A nanobody against an aromatic loop of a ribonuclease P protein

A loop that displays aromatic rings, exposed backbone and an arginine poses a mixed chemical problem. The rings offer nonpolar surface, the backbone needs hydrogen-bond partners in the proper geometry, and the arginine carries a charge at the end of a flexible hydrocarbon stem. The site in this case lay on the ribonuclease P protein component of Candidatus Berkelbacteria, and the binder was a nanobody. Every structure and effect on binding described here was computed, and should be read as a plausible estimate rather than a measurement.

Target sequence: MLKKSQSLKGKRNFSCVLKSSRPAYFQVLKIWSCPSPSLKTQLKTQFGIMVSKKVSGKAVVRNRLKRQLKAVLHQALKKEGRNLNAKKVVLSFYQTPDLEKSFEIINKDIEQWLKKLS

Starting nanobody: QVQLQESGGGLVQPGGSLRLSCAASGRTSSNYFMGWFRQAPGKGREFVASILWNAGITDYTDSVKGRFTISRDNAKNTMYLQMNNLKPEDTATYYCARAEPGSGGDRDSDFDHWGQGTQVTVSS

The predicted pose of the binder on its target:
Amino acid sequence: MLKKSQSLKGKRNFSCVLKSSRPAYFQVLKIWSCPSPSLKTQLKTQFGIMVSKKVSGKAVVRNRLKRQLKAVLHQALKKEGRNLNAKKVVLSFYQTPDLEKSFEIINKDIEQWLKKLS
Amino acid sequence: QVQLQESGGGLVQPGGSLRLSCAASGRTSSNYFMGWFRQAPGKGREFVASILWNAGITDYTDSVKGRFTISRDNAKNTMYLQMNNLKPEDTATYYCARAEPGSGGDRDSDFDHWGQGTQVTVSS
Repeated sequence: MLKKSQSLKGKRNFSCVLKSSRPAYFQVLKIWSCPSPSLKTQLKTQFGIMVSKKVSGKAVVRNRLKRQLKAVLHQALKKEGRNLNAKKVVLSFYQTPDLEKSFEIINKDIEQWLKKLS
Repeated sequence: QVQLQESGGGLVQPGGSLRLSCAASGRTSSNYFMGWFRQAPGKGREFVASILWNAGITDYTDSVKGRFTISRDNAKNTMYLQMNNLKPEDTATYYCARAEPGSGGDRDSDFDHWGQGTQVTVSS
């Protein structure tokens, strides 16, 4: 589970990141990030997760995907440590994964994303 | 191995149109960017347009927006660039390129497979 201090809060924070950066596209995820541009930003990277109705109209599916992404992200960040520079990161699906393989697909995207950060 | 072959270049008058094609052969991954870049003599290679294959998400450099349209044909594994209202400054060698996922698909460094290029000359 991501810590509260690592979760982006409020629609204004999401909009700021989305307007200030272009996403990188993976198999099913798109990921925005921007550096912390001011001295008043946190030292730790903050994360926001979105799953839009365009991905699925069923709330149970959207909530399942959100939980899977949170779990994958949490485990990956534990292994990599907290060496990310202070950033704001938004993660979203731009297409629906095969639901039978969704955890595996999400995990591969996050692993590829973290490799590109190193 | 992915191999890319451009075609459709040529000489055209200002205001004219051309359609470039990029045929991909070899093994393809499930999702990737395809893009068009161009290089005029003495200049660096610049981004023109890209498409994220499975999602159809496109991007264009500002100078070609409204004039150029990127598209794809899945059955033929072919990407196209429809170029309308051509201007002398569009004169360049046009390259198609392919990138792995994990990028924005709008920079030269995002792409790891390149075609050989096709010449487009816009002149009266």

Residues are numbered sequentially along each chain, without an antibody numbering scheme. In the starting model, target Tyr25 was covered by nanobody Phe33 from CDR1 and by Leu52 and Ile57 from CDR2. Target Tyr94 lay against the nanobody's Leu52 and Ala55 and formed a hydrogen bond with its Asn31. In CDR3, Pro101 rested on target Phe26, while Gly102 and Ser103 paired with target Tyr25 through main-chain hydrogen bonds. Target Arg22 formed salt bridges with the nanobody's Asp59 and Asp106 and a hydrogen bond to its backbone at Gly104.

The first mutation, F33V, gave a predicted loss relative to the starting design. The phenylalanine ring had lain against target Tyr25, and with valine the nanobody could not be placed reliably. Valine is also hydrophobic, but it was probably too short to cover the tyrosine.

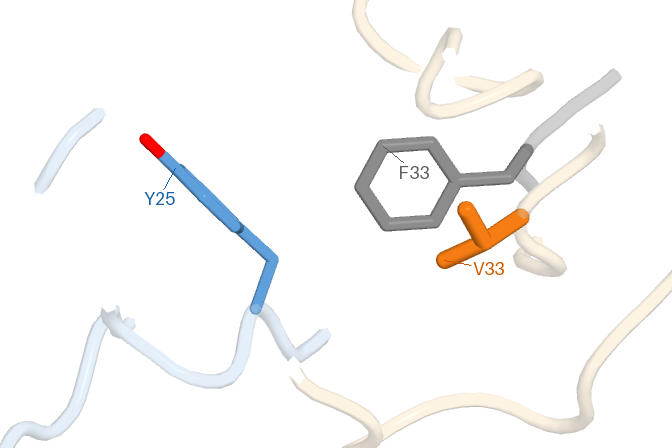
F33V beside target Tyr25, with the old side chain in gray, the new one in orange and the target in blue. Only one of the repeated predictions is pictured each time, with dashes for its possible hydrogen bonds; the text counts only contacts that most of the models share.

F33Y was also predicted to destabilize the complex. It kept an aromatic ring for target Tyr25 and added only a hydroxyl, yet the binding geometry became uncertain. The hydroxyl may have lacked room, or a partner to repay the cost of shedding its water.

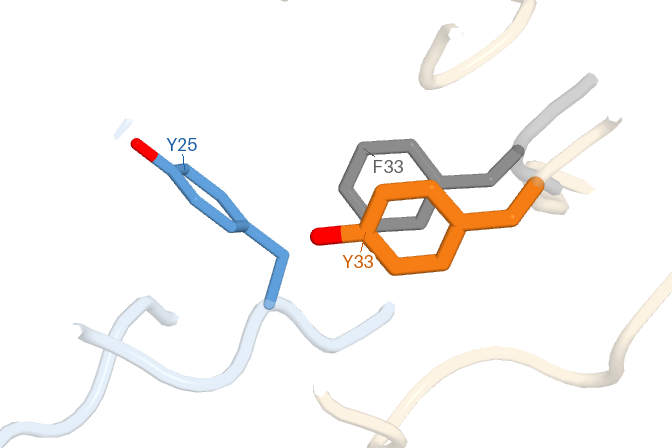
F33Y beside target Tyr25.

With S30N+F33Y+D106N, predicted binding was weaker than at the start. In CDR1, Ser30 had grazed target Gln27 and Phe33 had covered target Tyr25, while Asp106 in CDR3 had paired with the charge of target Arg22. No dependable arrangement replaced these contacts. F33Y had been unfavorable alone and could have accounted for the loss, so the other mutations could not be judged.

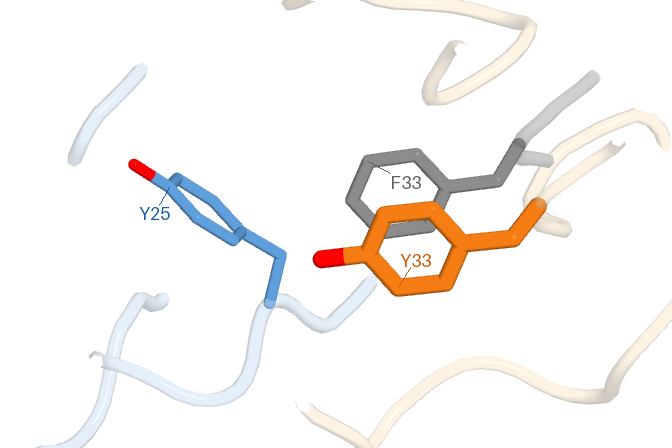
The F33Y mutation of S30N+F33Y+D106N, with target Tyr25.

S103K was inferior to the starting design by the score. This CDR3 serine had bonded to target Tyr25 through its main chain, which lysine could in principle also do, but the modelled complex was poorly defined. A long cationic side chain may have been unwelcome near target Lys116.

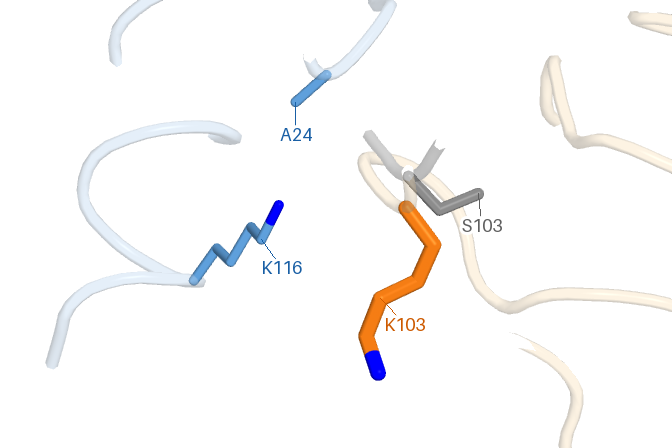
S103K with target Ala24 and Lys116.

S103V produced a predicted gain and became the best design so far. Valine made the same backbone hydrogen bond to target Tyr25 as serine, so the contacts did not explain the difference. Side chains branched at the beta carbon favor an extended backbone, and valine may have held CDR3 in a shape suited to strand-like pairing.

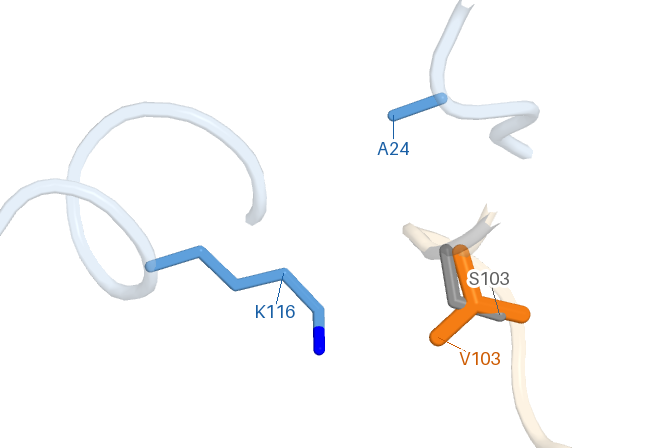
S103V with target Ala24 and Lys116.

On that background, V103Y caused a large predicted loss. The main-chain pairing with target Tyr25 could no longer be assigned with confidence. A bulky ring was plausibly hard to accommodate where the two backbones drew close.

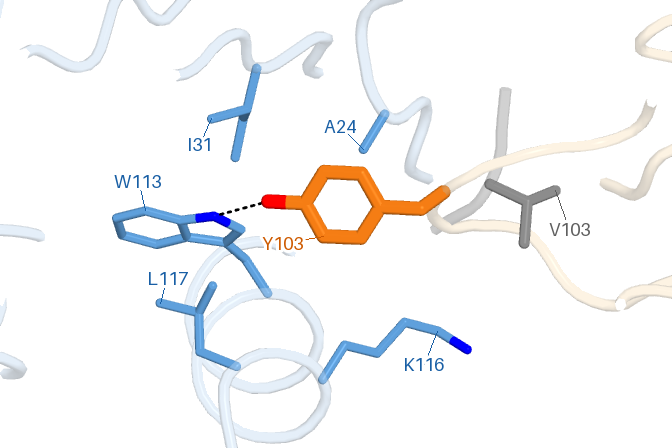
V103Y with target Ala24, Ile31, Trp113, Lys116 and Leu117.

The design D59V+P101N+G102A was far inferior to the S103V design by the score. Nanobody Asp59 had formed a salt bridge with target Arg22, and Gly102 had bonded to the backbone of target Tyr25. Pro101 by then only brushed target Tyr25, Phe26, Gln27 and Lys116. The variant had no clear binding mode. Removing the charge or crowding the backbone pairing with a methyl group could each have been costly, but neither effect was separated from that of replacing the proline.

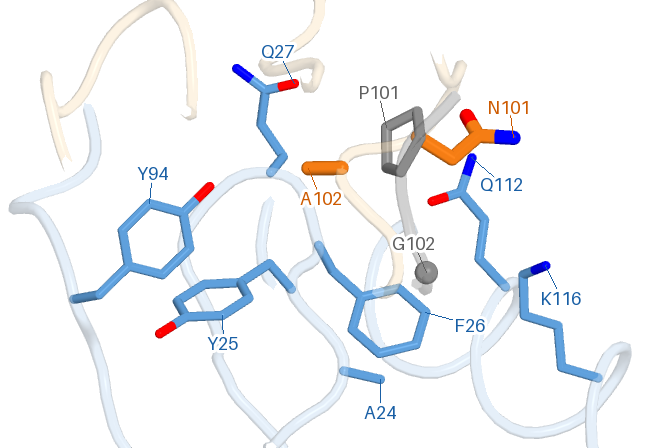
G102A and P101N laid onto the earlier design's pose, with target residues including Tyr25, Phe26, Gln27 and Lys116.

V103E was predicted to destabilize the complex greatly. Where valine had paired with target Tyr25, glutamate left the nanobody's position unresolved. Any attraction to target Lys116 was evidently insufficient. Since both charges had now fared poorly here, length or the cost of desolvation seemed more important than the sign of the charge.

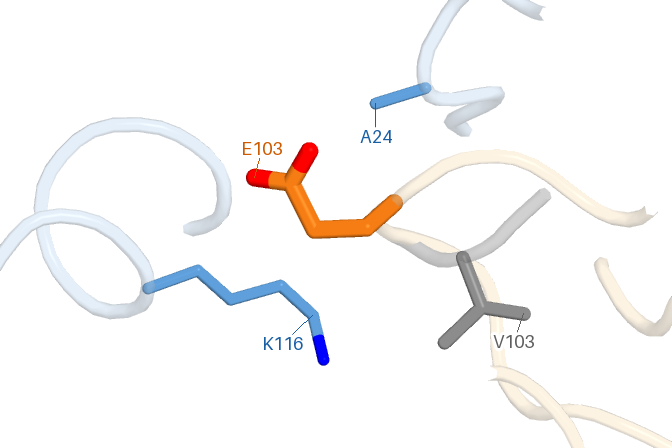
V103E with target Ala24 and Lys116.

S30T left predicted binding essentially unchanged and was not carried forward. The CDR1 serine had made only glancing contact with target Gln27, and threonine found no consistent partner, as might be expected at the rim of an interface.

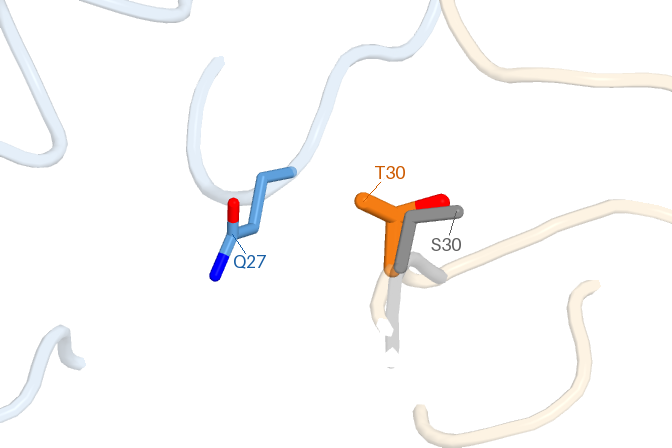
S30T near target Gln27.

Predicted binding was much weaker with V103F. The backbone bond to target Tyr25 gave way to an uncertain placement, as it had with tyrosine. Because phenylalanine has no hydroxyl, the two results together pointed to the bulk of the ring and suggested that hydrophobicity alone did not explain valine's advantage.

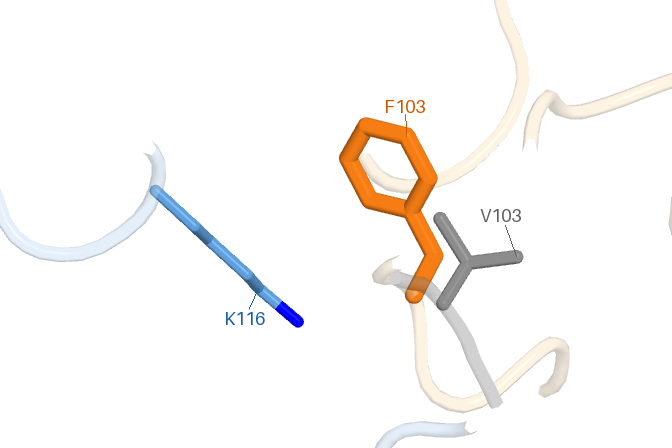
V103F near target Lys116.

In CDR2, L52Y brought a large predicted loss. Leucine had touched both Tyr25 and Tyr94 of the target, whereas the tyrosine variant yielded no trustworthy complex. A longer, rigid side chain probably could not fit the space beside those two rings.

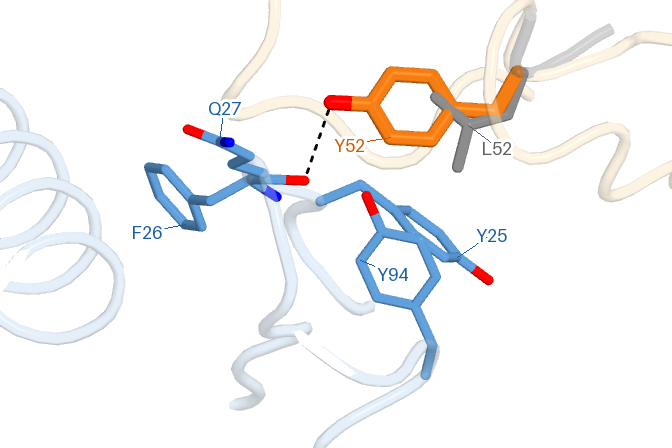
L52Y with target Tyr25, Phe26, Gln27 and Tyr94.

P101V+V103T+G104T was predicted to stabilize the complex and replaced S103V as the best design so far. In CDR3, Val101 settled against target Phe26 and made a backbone hydrogen bond to target Gln112, where proline had made only light contacts. Thr103 preserved both the beta branch and the main-chain bond to target Tyr25. Thr104 lay against target Arg22, in place of the backbone hydrogen bond made by glycine. Nanobody Ile57 also recovered the contact with target Tyr25 seen at the start. The loop appeared to fit more closely, although no single mutation could be credited.

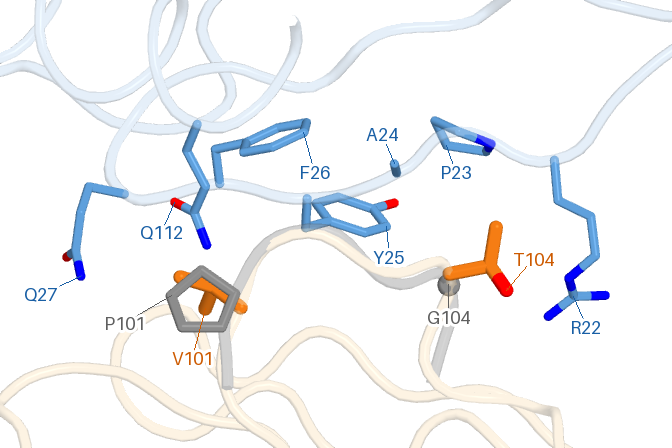
P101V and G104T with target Arg22 through Gln27 and Gln112.

Against this new background, L52F was far inferior by the score. Leucine's contacts with target Tyr25 and Tyr94 were again replaced by an ill-defined interface. With both aromatic substitutions unfavorable, size and shape were likelier causes than polarity.

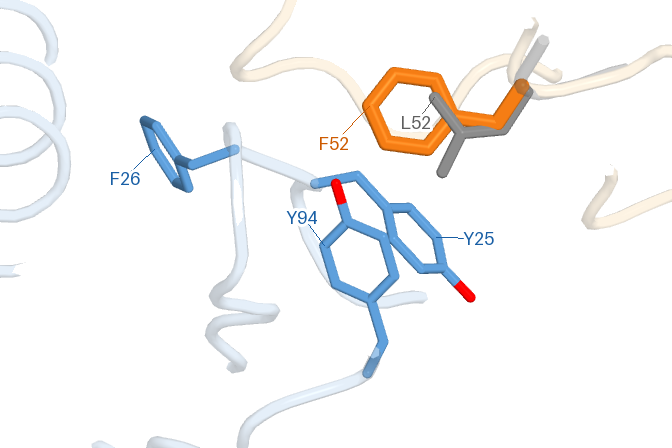
L52F with target Tyr25, Phe26 and Tyr94.

G102T+T103K+D106W made predicted binding much weaker. Nanobody Gly102 and Thr103 had supplied the backbone pairing with target Tyr25, and Asp106 had leaned on target Arg22. All three residues grew larger, and no convincing placement emerged. Crowding of CDR3 was a reasonable inference, and lysine at 103 had already been unfavorable alone, but the loss could not be apportioned.

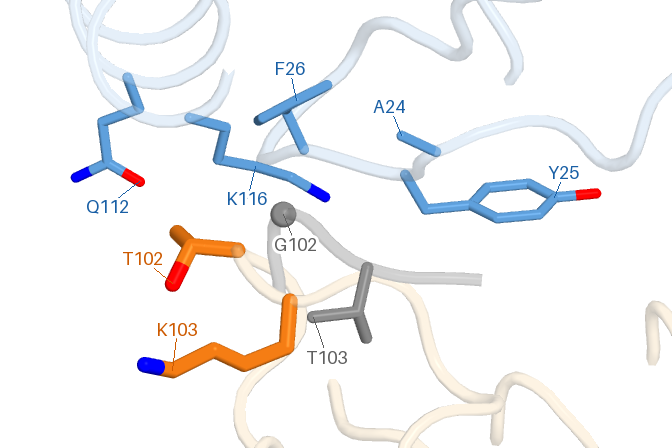
G102T and T103K with target Ala24, Tyr25, Phe26, Gln112 and Lys116.

N54S was about neutral by the score and was not retained. The CDR2 asparagine had scarcely reached target Gln95, whereas serine formed a hydrogen bond with it. An exposed hydrogen bond often merely replaces one to water, which may explain why the new contact brought no advantage.

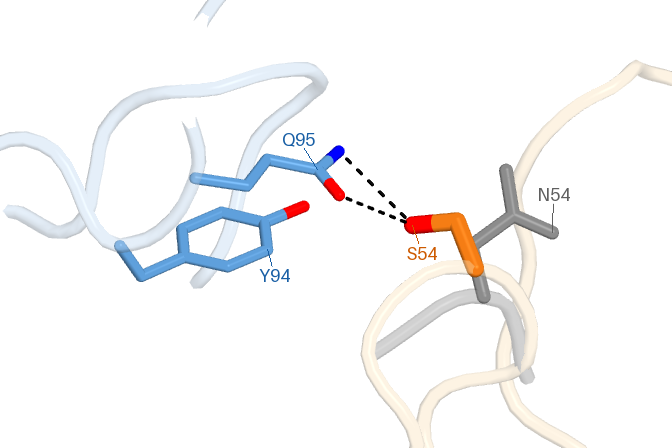
N54S with target Tyr94 and Gln95.

D106N gave a predicted gain and was kept. In the best design so far, nanobody Asp106 had still rested against target Arg22 but no longer formed its original salt bridge. Asparagine only skimmed the arginine, so added contact at this position did not explain the gain. A carboxylate without an ion pair may have cost more to desolvate than a neutral amide, while nanobody Asp59 continued to balance the arginine's charge. The same mutation had earlier been part of an unfavorable combination, in a background where the salt bridge still existed.

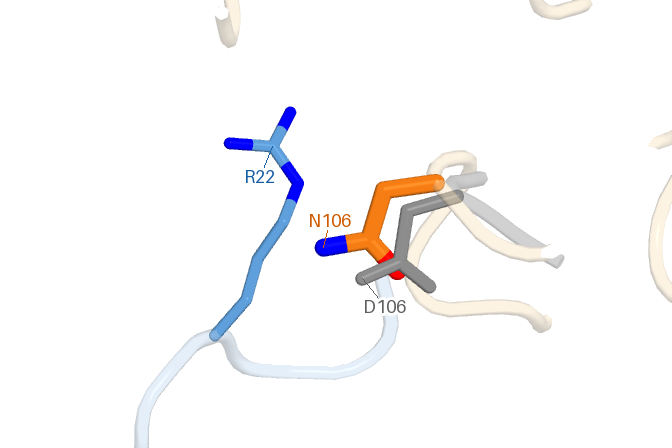
D106N beside target Arg22.

The best design overall carried P101V+S103T+G104T+D106N relative to the start, with every change in CDR3. Its predicted binding was much stronger than that of the starting nanobody, although the interface was modelled with only moderate confidence.

Final nanobody: QVQLQESGGGLVQPGGSLRLSCAASGRTSSNYFMGWFRQAPGKGREFVASILWNAGITDYTDSVKGRFTISRDNAKNTMYLQMNNLKPEDTATYYCARAEVGTTGNRDSDFDHWGQGTQVTVSS

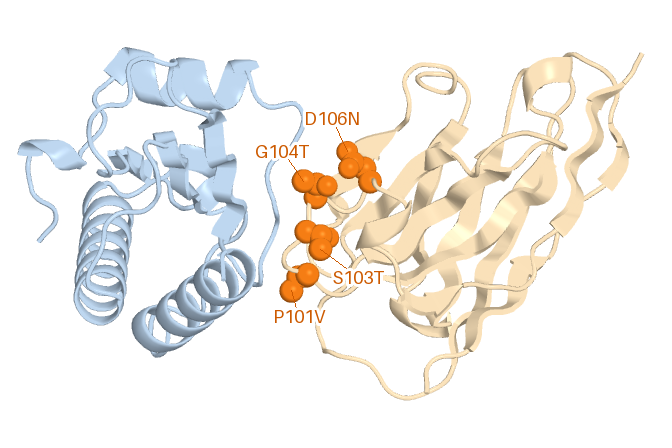
The whole final complex, with the target in pale blue, the nanobody in pale orange and the side chains that differ from the start as orange spheres.

The predictions favored a binder that paired its CDR3 backbone with target Tyr25, using glycine at 102 and a small, beta-branched residue, valine or threonine, at 103. On either side, Val101 engaged target Phe26 and Gln112, and Thr104 in the final model both lay against target Arg22 and bonded to it through the backbone. That arginine was best served by a salt bridge from nanobody Asp59, with neutral asparagine at 106. The preferences at 59, 101, 102 and 104 were less certain, because those positions were changed only in combinations. Around target Tyr25 and Tyr94, the predictions favored keeping nanobody Phe33 and Leu52, supported by Asn31, Ala55 and Ile57, which were never varied. They disfavored valine or tyrosine at 33, aromatic rings at 52, and aromatic or long, charged side chains at 103.